The target is a GNAT family N-acetyltransferase from an unclassified Cellvibrio, possibly just one domain of it: MKIRTASLSELLILHNQIDELSPIANSDYFAERIGDKIYLALVAEIEGVLVGYKLGYWLTESIFYSWLGGVHPTHRKKGIAKQLLLEQERQVFEAGGTEVRVKSMNQFRSMLLLLIAQEYEITGTEMMQGQDIKILFSKHFNKKERANPLIRESTHEIT

The starting binder is a nanobody, numbered sequentially along its chain rather than by an antibody scheme: QVQLVESGGGLVQAGGSLRLSCAASGIISNVQEMGWYRQAPGKERELVAGIFIGNGNTYYADSVKGRFTISRDNAKNTVYLQMNSLKPEDTAVYYCAADRDLDFWWDYWGQGTQVTVSS

A model of the two together, with the target as the first chain:
């Protein structure tokens, strides 16, 4: 498996193959939504076939927003989403980033589990129409890490 | 809270025109994007057009490019959909939507307005 930067047109093709994501008519949507912001577009490729993508952009010189991503239905549960996230974090850190922000929702359970496992912290929620919420996550690269013993010692504690 | 109210739907002959309006009210200062979706009976809701509030840039579904125009009135916080050269396949309930923070998910939806195009 190879992870590389890619064009927005490449991302669109893969985005529209992911059933959980609303289809996008053309790549102008990405360009207009990103505007003048500096962005990072990554794809995962297996034997020349695109199997996953991740797209984000800088909010400030130090804060990166991980906006969109997904894995092709036929290649899930192979760690592709994790590898895309780790590569995005690596490139954000090397570019001087100190924080990655992500939004998700309850229906994206695999993404929620991945974010928690990768030490993203829930920082809040945003209300949508009805009772739906957006779940806000953040990870700081220069933040002092908690010792893993607390996590292992509390693995069976549910509160 | 943001409230969205659509108007301007109705019955029109093929080849005709309609103009839909969507008025936004409430706490609207952080609305960054507005758009139109439509849903025909037995089909999924699909994008029609959108507009970014900050720079005024627009985008369209391929099926409506050249026939439909989205625009807005900054002073009234109202978005319009001018629908020209209407076809029977444009028959649907048209929904207005708004997004506060450019995160791909629409925060608020209107109740919808019926557009019916007869042959």
């Amino acid at each position: 498996m190879k992870i590389r930067t890619a064009s927005l047109s490449e991302l669109l093709i893969l985005h529209n193959q992911i059933d959980e994501l609303s289809p996008i008519a053309n790549s102008d949507y990405f360009a207009e939504r990103i505007g003048d912001k500096i962005y990072l577009a990554l794809v995962a490729e297996i034997e020349g076939v695109l199997v996953g993508y991740k797209l984000g952009y800088w909010l400030t010189e130090s804060i990166f927003y991980s906006w969109l991503g997904g894995v092709h239905p036929t290649h899930r549960k192979k760690g592709i989403a994790k590898q895309l996230l780790l590569e995005q974090e690596r490139q954000v850190f090397e570019a001087g980033g100190t924080e990655v922000r992500v939004k998700s929702m309850n229906q994206f359970r695999s993404m929620l589990l991945l974010l928690i496992a990768q030490e993203y912290e829930i920082t809040g929620t945003e209300m949508m129409q009805g009772q739906d919420i957006k779940i806000l996550f953040s990870k700081h690269f220069n933040k002092k890490e908690r010792a893993n013993p607390l996590i292992r010692e509390s693995t069976h504690e549910i509160t | 809270q943001v409230q969205l109210v659509e108007s301007g739907g109705g019955l029109v002959q093929a080849g005709g025109s309609l103009r839909l309006s969507c008025a936004a009210s409430g706490i609207i200062s952080n609305v960054q994007e507005m758009g139109w979706y439509r849903q025909a009976p037995g089909k999924e809701r699909e994008l029609v057009a959108g507009i970014f509030i900050g720079n005024g840039n627009t985008y369209y579904a391929d099926s409506v490019k050249g026939r439909f125009t989205i625009s807005r009135d900054n002073a009234k916080n109202t978005v319009y959909l001018q629908m020209n050269s209407l076809k029977p396949e444009d028959t649907a309930v048209y929904y207005c939507a708004a997004d506060r923070d450019l995160d791909f998910w629409w925060d608020y939806w209107g109740q919808g307005t019926q557009v019916t195009v007869s042959s």

The site spans helical target residues (Asp28, Tyr29, Glu32, Arg33), loops (Ser22 to Ile24, Met105, Phe108) and strands (including Trp67, Lys103, Glu126 to Gln129 and Lys134). All structures and outcomes here are computational predictions, not assay results. Each round alters the best design so far, called the parent.

## Round 1: E33L and W105L

The changes fall in CDR1 and CDR3. The starting binder cannot be placed reliably on the target, so neither old residue has known contacts. With both changes, the binder is predicted to hold the target about as firmly. Its placement remains uncertain, so we learn little about either position and keep the parent.

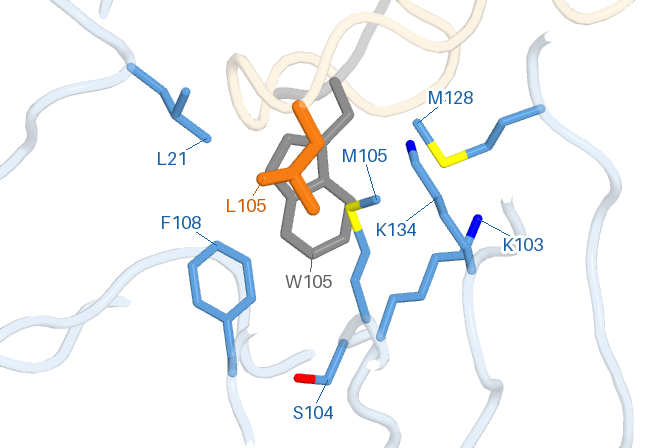
W105L near target Lys103, Met105 and Phe108, with the old side chain gray, the new one orange and target residues blue. In every panel, a dashed line is a polar contact in that particular model; some don't hold up in repeat predictions, and the text doesn't count them.

## Round 2: R100K and Y108F

Both changes are in CDR3, again with no known contacts to lose. Carrying them, the binder is improved in predicted binding and becomes the parent.

A credible pose now emerges. Yet binder Lys100 makes no consistent contact, and binder Phe108 only grazes target Gln129, so their contacts do not explain the gain.

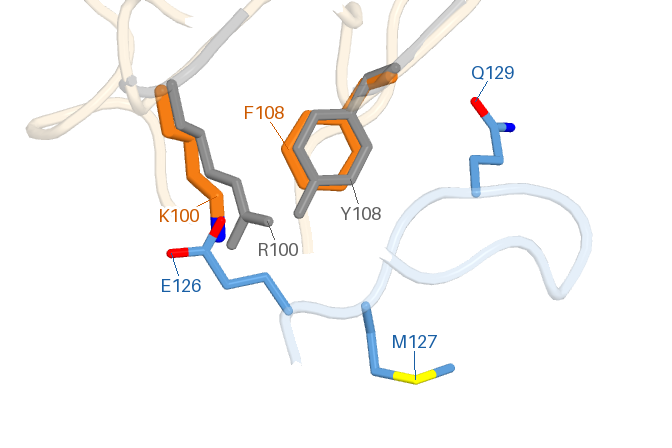
R100K and Y108F with target Glu126, Met127 and Gln129.

## Round 3: T58E and L102N

Binder Thr58 in CDR2 brushes target Glu32. Leu102 in CDR3 rests against target Arg33 and hydrogen-bonds to it through the backbone. The changes probably leave the binder binding far less tightly, by prediction, and are dropped.

The pose becomes unreliable. A new glutamate may be repelled by target Glu32, and asparagine offers less nonpolar surface than leucine; either could be responsible.

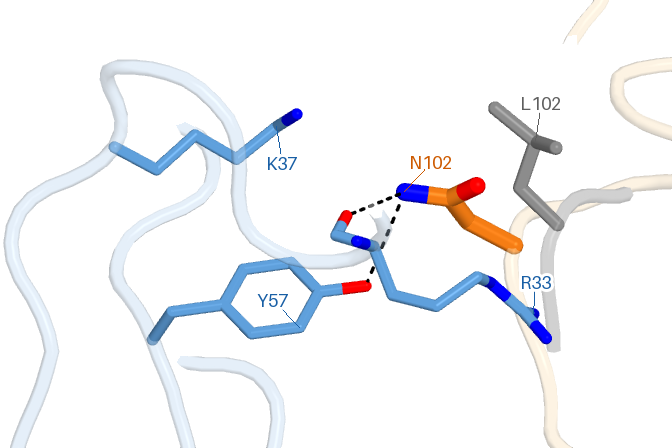
L102N with target Arg33, Lys37 and Tyr57.

## Round 4: L102M and D107E

Binder Leu102 lies against target Arg33. Asp107, also in CDR3, pairs backbone to backbone with target Gln129 and forms a salt bridge with target Lys134. The variant looks like a far worse binder in the prediction, so the parent stays.

No dependable pose remains, although both changes preserve chemical class. Shape may matter here: methionine lacks leucine's branch, and glutamate holds its charge one carbon farther out.

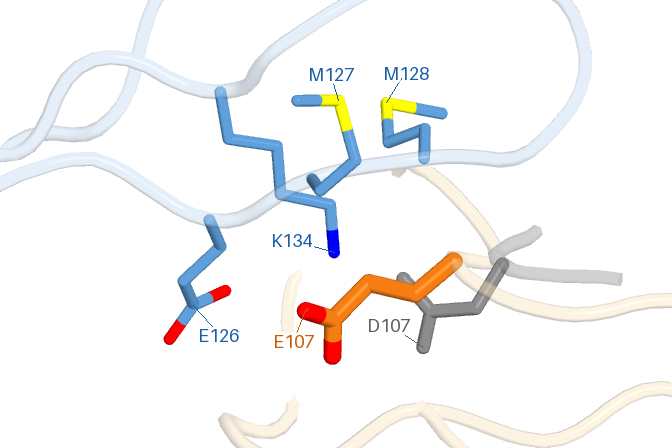
D107E with target Glu126, Met127, Met128 and Lys134.

## Round 5: L102T and D103E

Alongside Leu102, binder Asp103 makes a backbone hydrogen bond to target Arg33 and salt bridges to target Lys103 and Lys134, close to the like-charged Glu126. These changes are expected to lower affinity greatly and are discarded.

Again the binder cannot be placed. Every variant replacing Leu102 so far has fared this way, suggesting that leucine's shape matters, though each carries a second change.

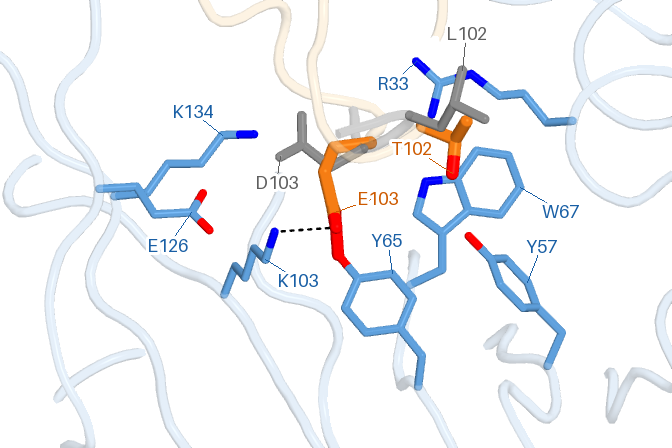
L102T and D103E with target Arg33, Trp67, Lys103, Glu126 and Lys134.

## Round 6: E33L and F104L

Binder Glu33 in CDR1 only skims target Tyr29 and Arg33. Phe104 in CDR3 packs against target His15, Leu21, Ile24, Tyr29 and Leu68. The pair is a predicted gain for binding and gives the new parent.

The pose shifts. Both new leucines meet target Ile24, and Leu104 also meets Tyr29. Binder Phe52 gains contact with Ile24, Tyr59 with Pro23, and Asn55 replaces Asn57 in bonding to target Glu32. Framework Tyr37 loses its packing on Ile24, and Leu47 its backbone bond to Pro23. Gathering nonpolar side chains around target Ile24 plausibly helps, but neither change can be credited alone.

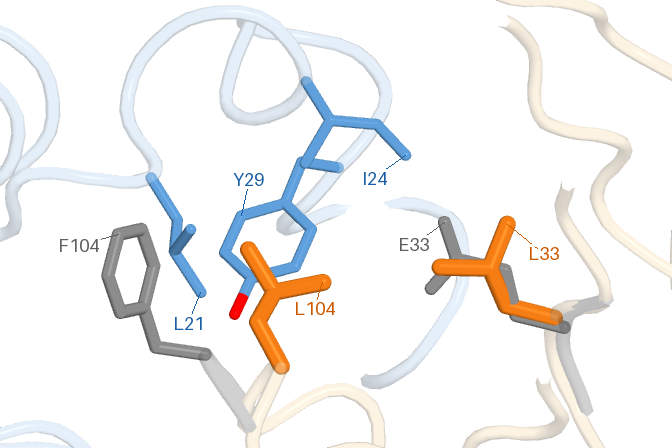
E33L and F104L with target Leu21, Ile24 and Tyr29, the old binder laid onto the new pose.

## Round 7: Y59F and F108Y

Binder Tyr59 in CDR2 covers target Pro23 and Ile24, while binder Phe108 lies on target Met127 and Met128. With these changes, the binder is predicted to hold the target less firmly, and the parent stays.

Binder Phe59 keeps only Ile24, and Tyr108 just grazes Met127 and Gln129. Binder Leu47 picks up Pro23, but Leu33 and Phe52 lose Ile24. Removing one hydroxyl and adding another seems to loosen both nonpolar patches.

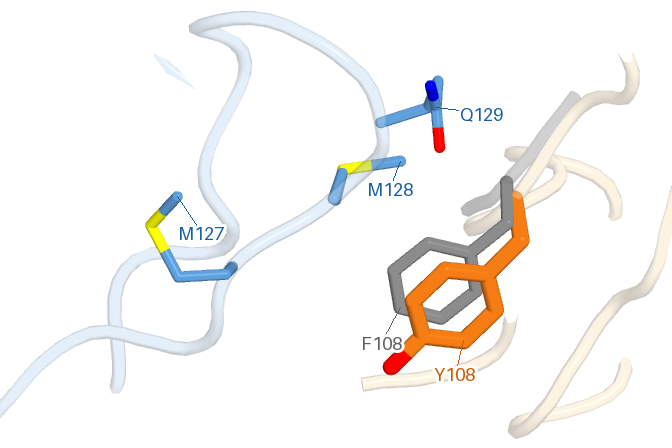
F108Y with target Met127, Met128 and Gln129.

## Round 8: F52I and Y59F

In CDR2, binder Phe52 spans target Ile24, Tyr29 and Glu32, and Tyr59 covers Pro23 and Ile24. Carrying both changes, the binder is severely impaired in predicted binding, so neither is kept.

Binder Ile52 reaches only Glu32, and Phe59 only Ile24. Binder Leu33 loses Ile24 and Leu102 loses Glu32 and Trp67, while Asp101 gains a backbone bond to target Arg33. Isoleucine probably cannot bridge the surface that the ring covers, though Y59F may share the blame.

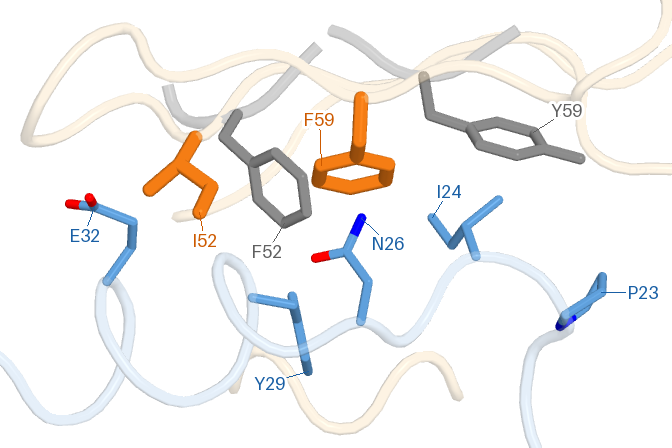
F52I and Y59F with target Pro23, Ile24, Tyr29 and Glu32.

## Round 9: L102P, L104P and W105D

Binder Leu102 now packs against target Tyr29, Glu32, Arg33 and Trp67, with a backbone bond to Tyr29. Leu104 touches target Ile24 and Tyr29, and Trp105 lies across target Lys103, Ser104, Met105, Phe108 and Lys134. The prediction is that these changes leave the binder binding far less tightly, and they are dropped.

No reliable pose survives. Prolines restrict the loop and lack a backbone NH, while aspartate cannot replace tryptophan's broad face. Any of these could disrupt CDR3.

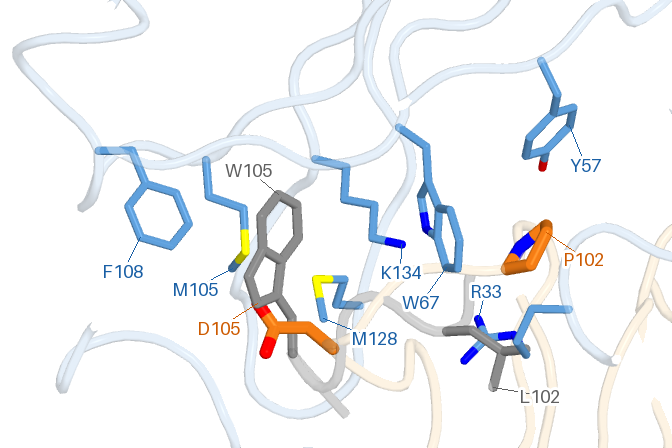
L102P and W105D with target Arg33, Trp67, Met105, Phe108 and Lys134.

## Round 10: L33I and N55D

Binder Leu33 touches target Ile24, and Asn55 in CDR2 hydrogen-bonds to target Glu32. The variant looks like a much worse binder in the model and is set aside.

Its placement is uncertain. Aspartate exchanges a hydrogen-bond donor for a negative charge beside Glu32, a likely repulsion, though isoleucine's different branching may also contribute.

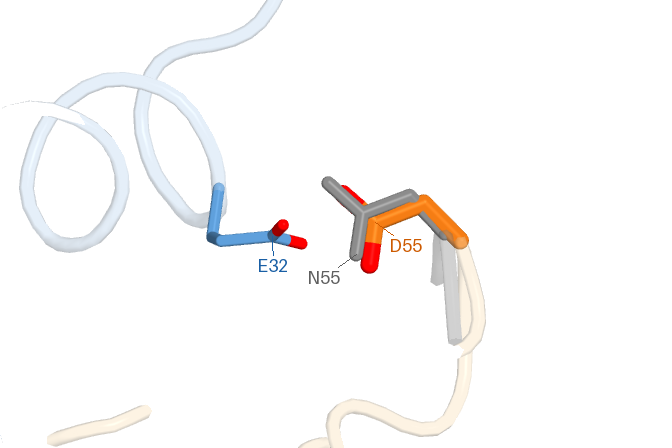
N55D with target Glu32, the variant laid onto the earlier design's pose.

## Round 11: Y59G and W106F

Binder Tyr59 covers target Pro23 and Ile24, whereas Trp106 in CDR3 scarcely reaches target Met128. The changes are expected to reduce affinity sharply, and the parent stays.

The binder loses its defined pose. Glycine removes the whole packing ring, the more obvious suspect, but Trp106 might support the loop's shape.

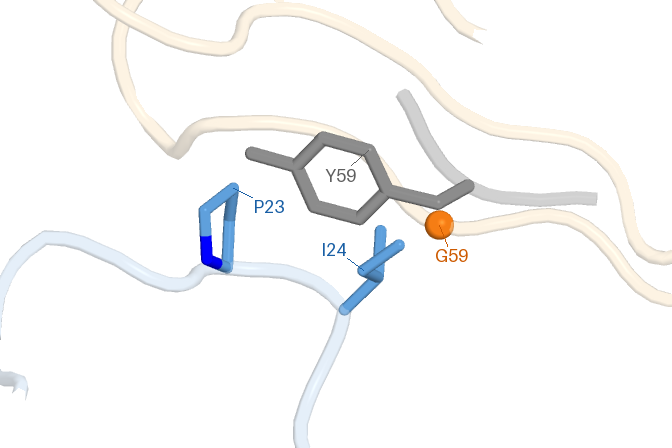
Y59G with target Pro23 and Ile24.

## Round 12: Y59M and L104V

Binder Tyr59 and Leu104 share target Ile24, also touching Pro23 and Tyr29 respectively. The pair is a large predicted loss for binding and is discarded.

No trustworthy pose is found. Both replacements are nonpolar, so hydrophobicity alone seems insufficient: methionine lacks a flat ring, and valine has less reach than leucine.

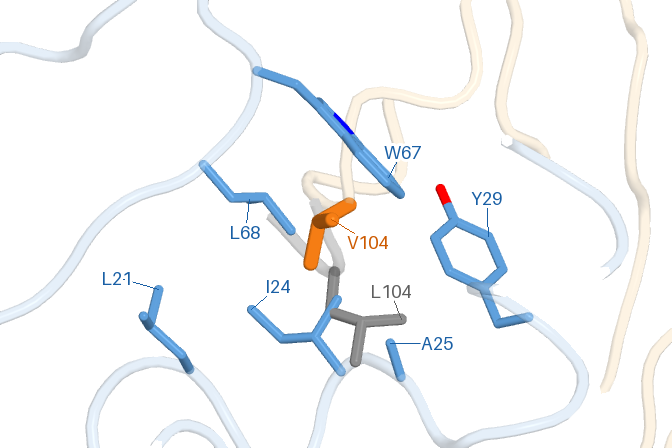
L104V with target Leu21, Ile24, Tyr29, Trp67 and Leu68.

## Round 13: G54Y, N55S and K100R

In CDR2, binder Gly54 brushes target Glu32 and Asn55 hydrogen-bonds to it. Binder Lys100 now forms a salt bridge with target Glu126. With all three changes, the binder is predicted to hold the target more firmly and becomes the parent.

Binder Ser55 keeps the bond to Glu32 and Asn57 adds another, while Tyr54 finds no lasting contact. Binder Arg100, restored from the start, trades the salt bridge for a hydrogen bond to the backbone of target Met127, despite the nearby positive Lys134. The new bonds may explain the gain, but no change is isolated.

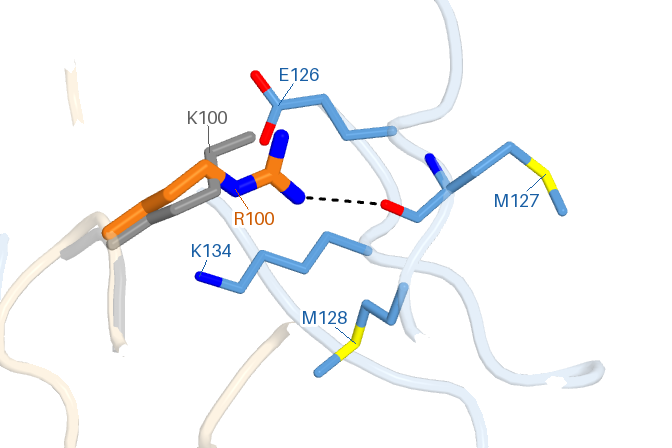
K100R with target Glu126, Met127, Met128 and Lys134.

## Round 14: Q32R and D101E

Binder Gln32 in CDR1 lightly touches target Arg33. Asp101 in CDR3 makes a backbone bond to target Trp67 and salt bridges to Lys103 and Lys134, near Glu126. Carrying these changes, the binder is impaired in predicted binding, so the parent stays.

Binder Arg32 bonds to the backbone of target Glu32. Glu101 keeps the Lys103 bridge, loses Lys134 and moves its backbone bond to Arg33, while binder Leu102 leaves Trp67. The longer acid may displace the loop.

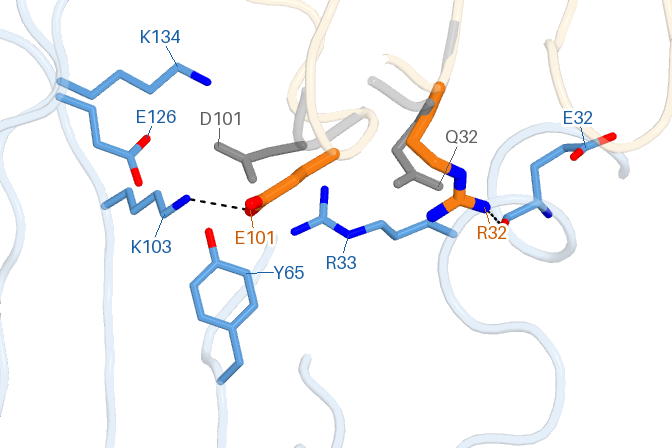
Q32R and D101E with target Glu32, Arg33, Lys103, Glu126 and Lys134.

## Round 15: F52Y and D101E

Binder Phe52 packs against target Ile24, Tyr29 and Glu32, and Asp101 engages Trp67 and both lysines. As modelled, the changes probably leave the binder binding less tightly, and they are not kept.

Binder Tyr52 bonds to the backbone of Ile24 but packs only on Glu32. Glu101 retains both salt bridges, yet its backbone bond again moves to Arg33, and Leu102 again loses Trp67. This repetition suggests that aspartate's shorter length keeps the loop seated, although D101E never appears alone.

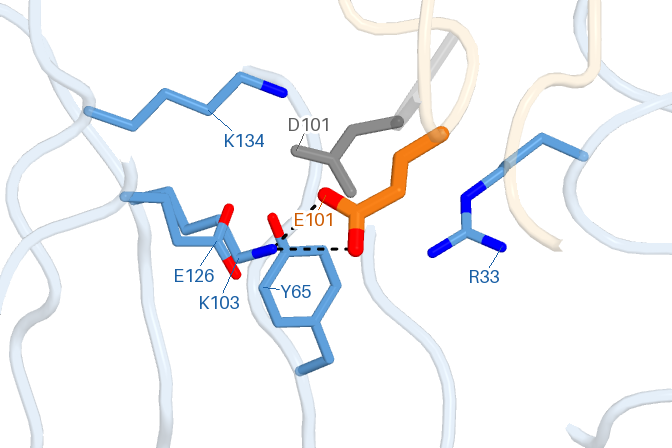
D101E with target Arg33, Tyr65, Lys103, Glu126 and Lys134.

## What the target wants

The best design comes from round 13 and carries E33L, G54Y, N55S, F104L and Y108F: QVQLVESGGGLVQAGGSLRLSCAASGIISNVQLMGWYRQAPGKERELVAGIFIYSGNTYYADSVKGRFTISRDNAKNTVYLQMNSLKPEDTAVYYCAADRDLDLWWDFWGQGTQVTVSS

It is predicted to bind far better than the start, with moderate confidence in its interface.

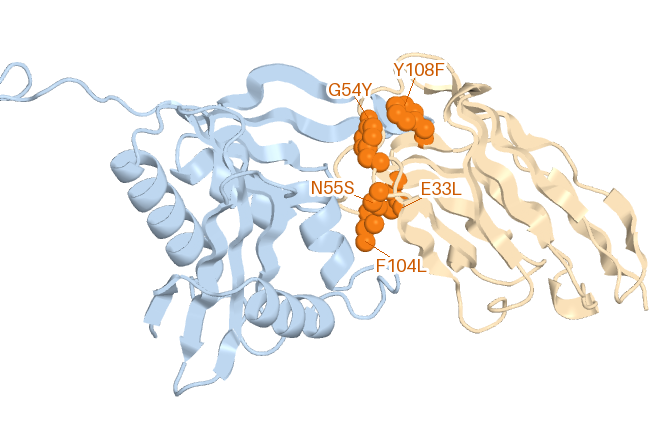
The final complex, target pale blue and binder pale orange, with side chains that differ from the start as orange spheres.

The predictions favor a closely fitted nonpolar cluster around target Pro23, Ile24 and Tyr29, built from binder Leu33, Leu47, Phe52, Tyr59 and Leu104. They also favor binder Leu102 against target Arg33 and Trp67, Trp105 across target Met105 and Phe108, and binder Phe108 on target Met128.

The polar contacts favor neutral donors, binder Ser55 and Asn57, facing target Glu32, and short acids at binder positions 101, 103 and 107 facing target Lys134, with Asp101 also reaching Lys103. Binder Arg100 bonds to the target's backbone at Met127, while Asp107 and Trp109 make backbone bonds with Gln129.

The predictions disfavor acids near target Glu32, lengthening the CDR3 aspartates, replacing Leu102, putting prolines in CDR3, and shrinking the rings at binder positions 52, 59 and 105. Because the changes always come in groups, each single-position preference remains an inference.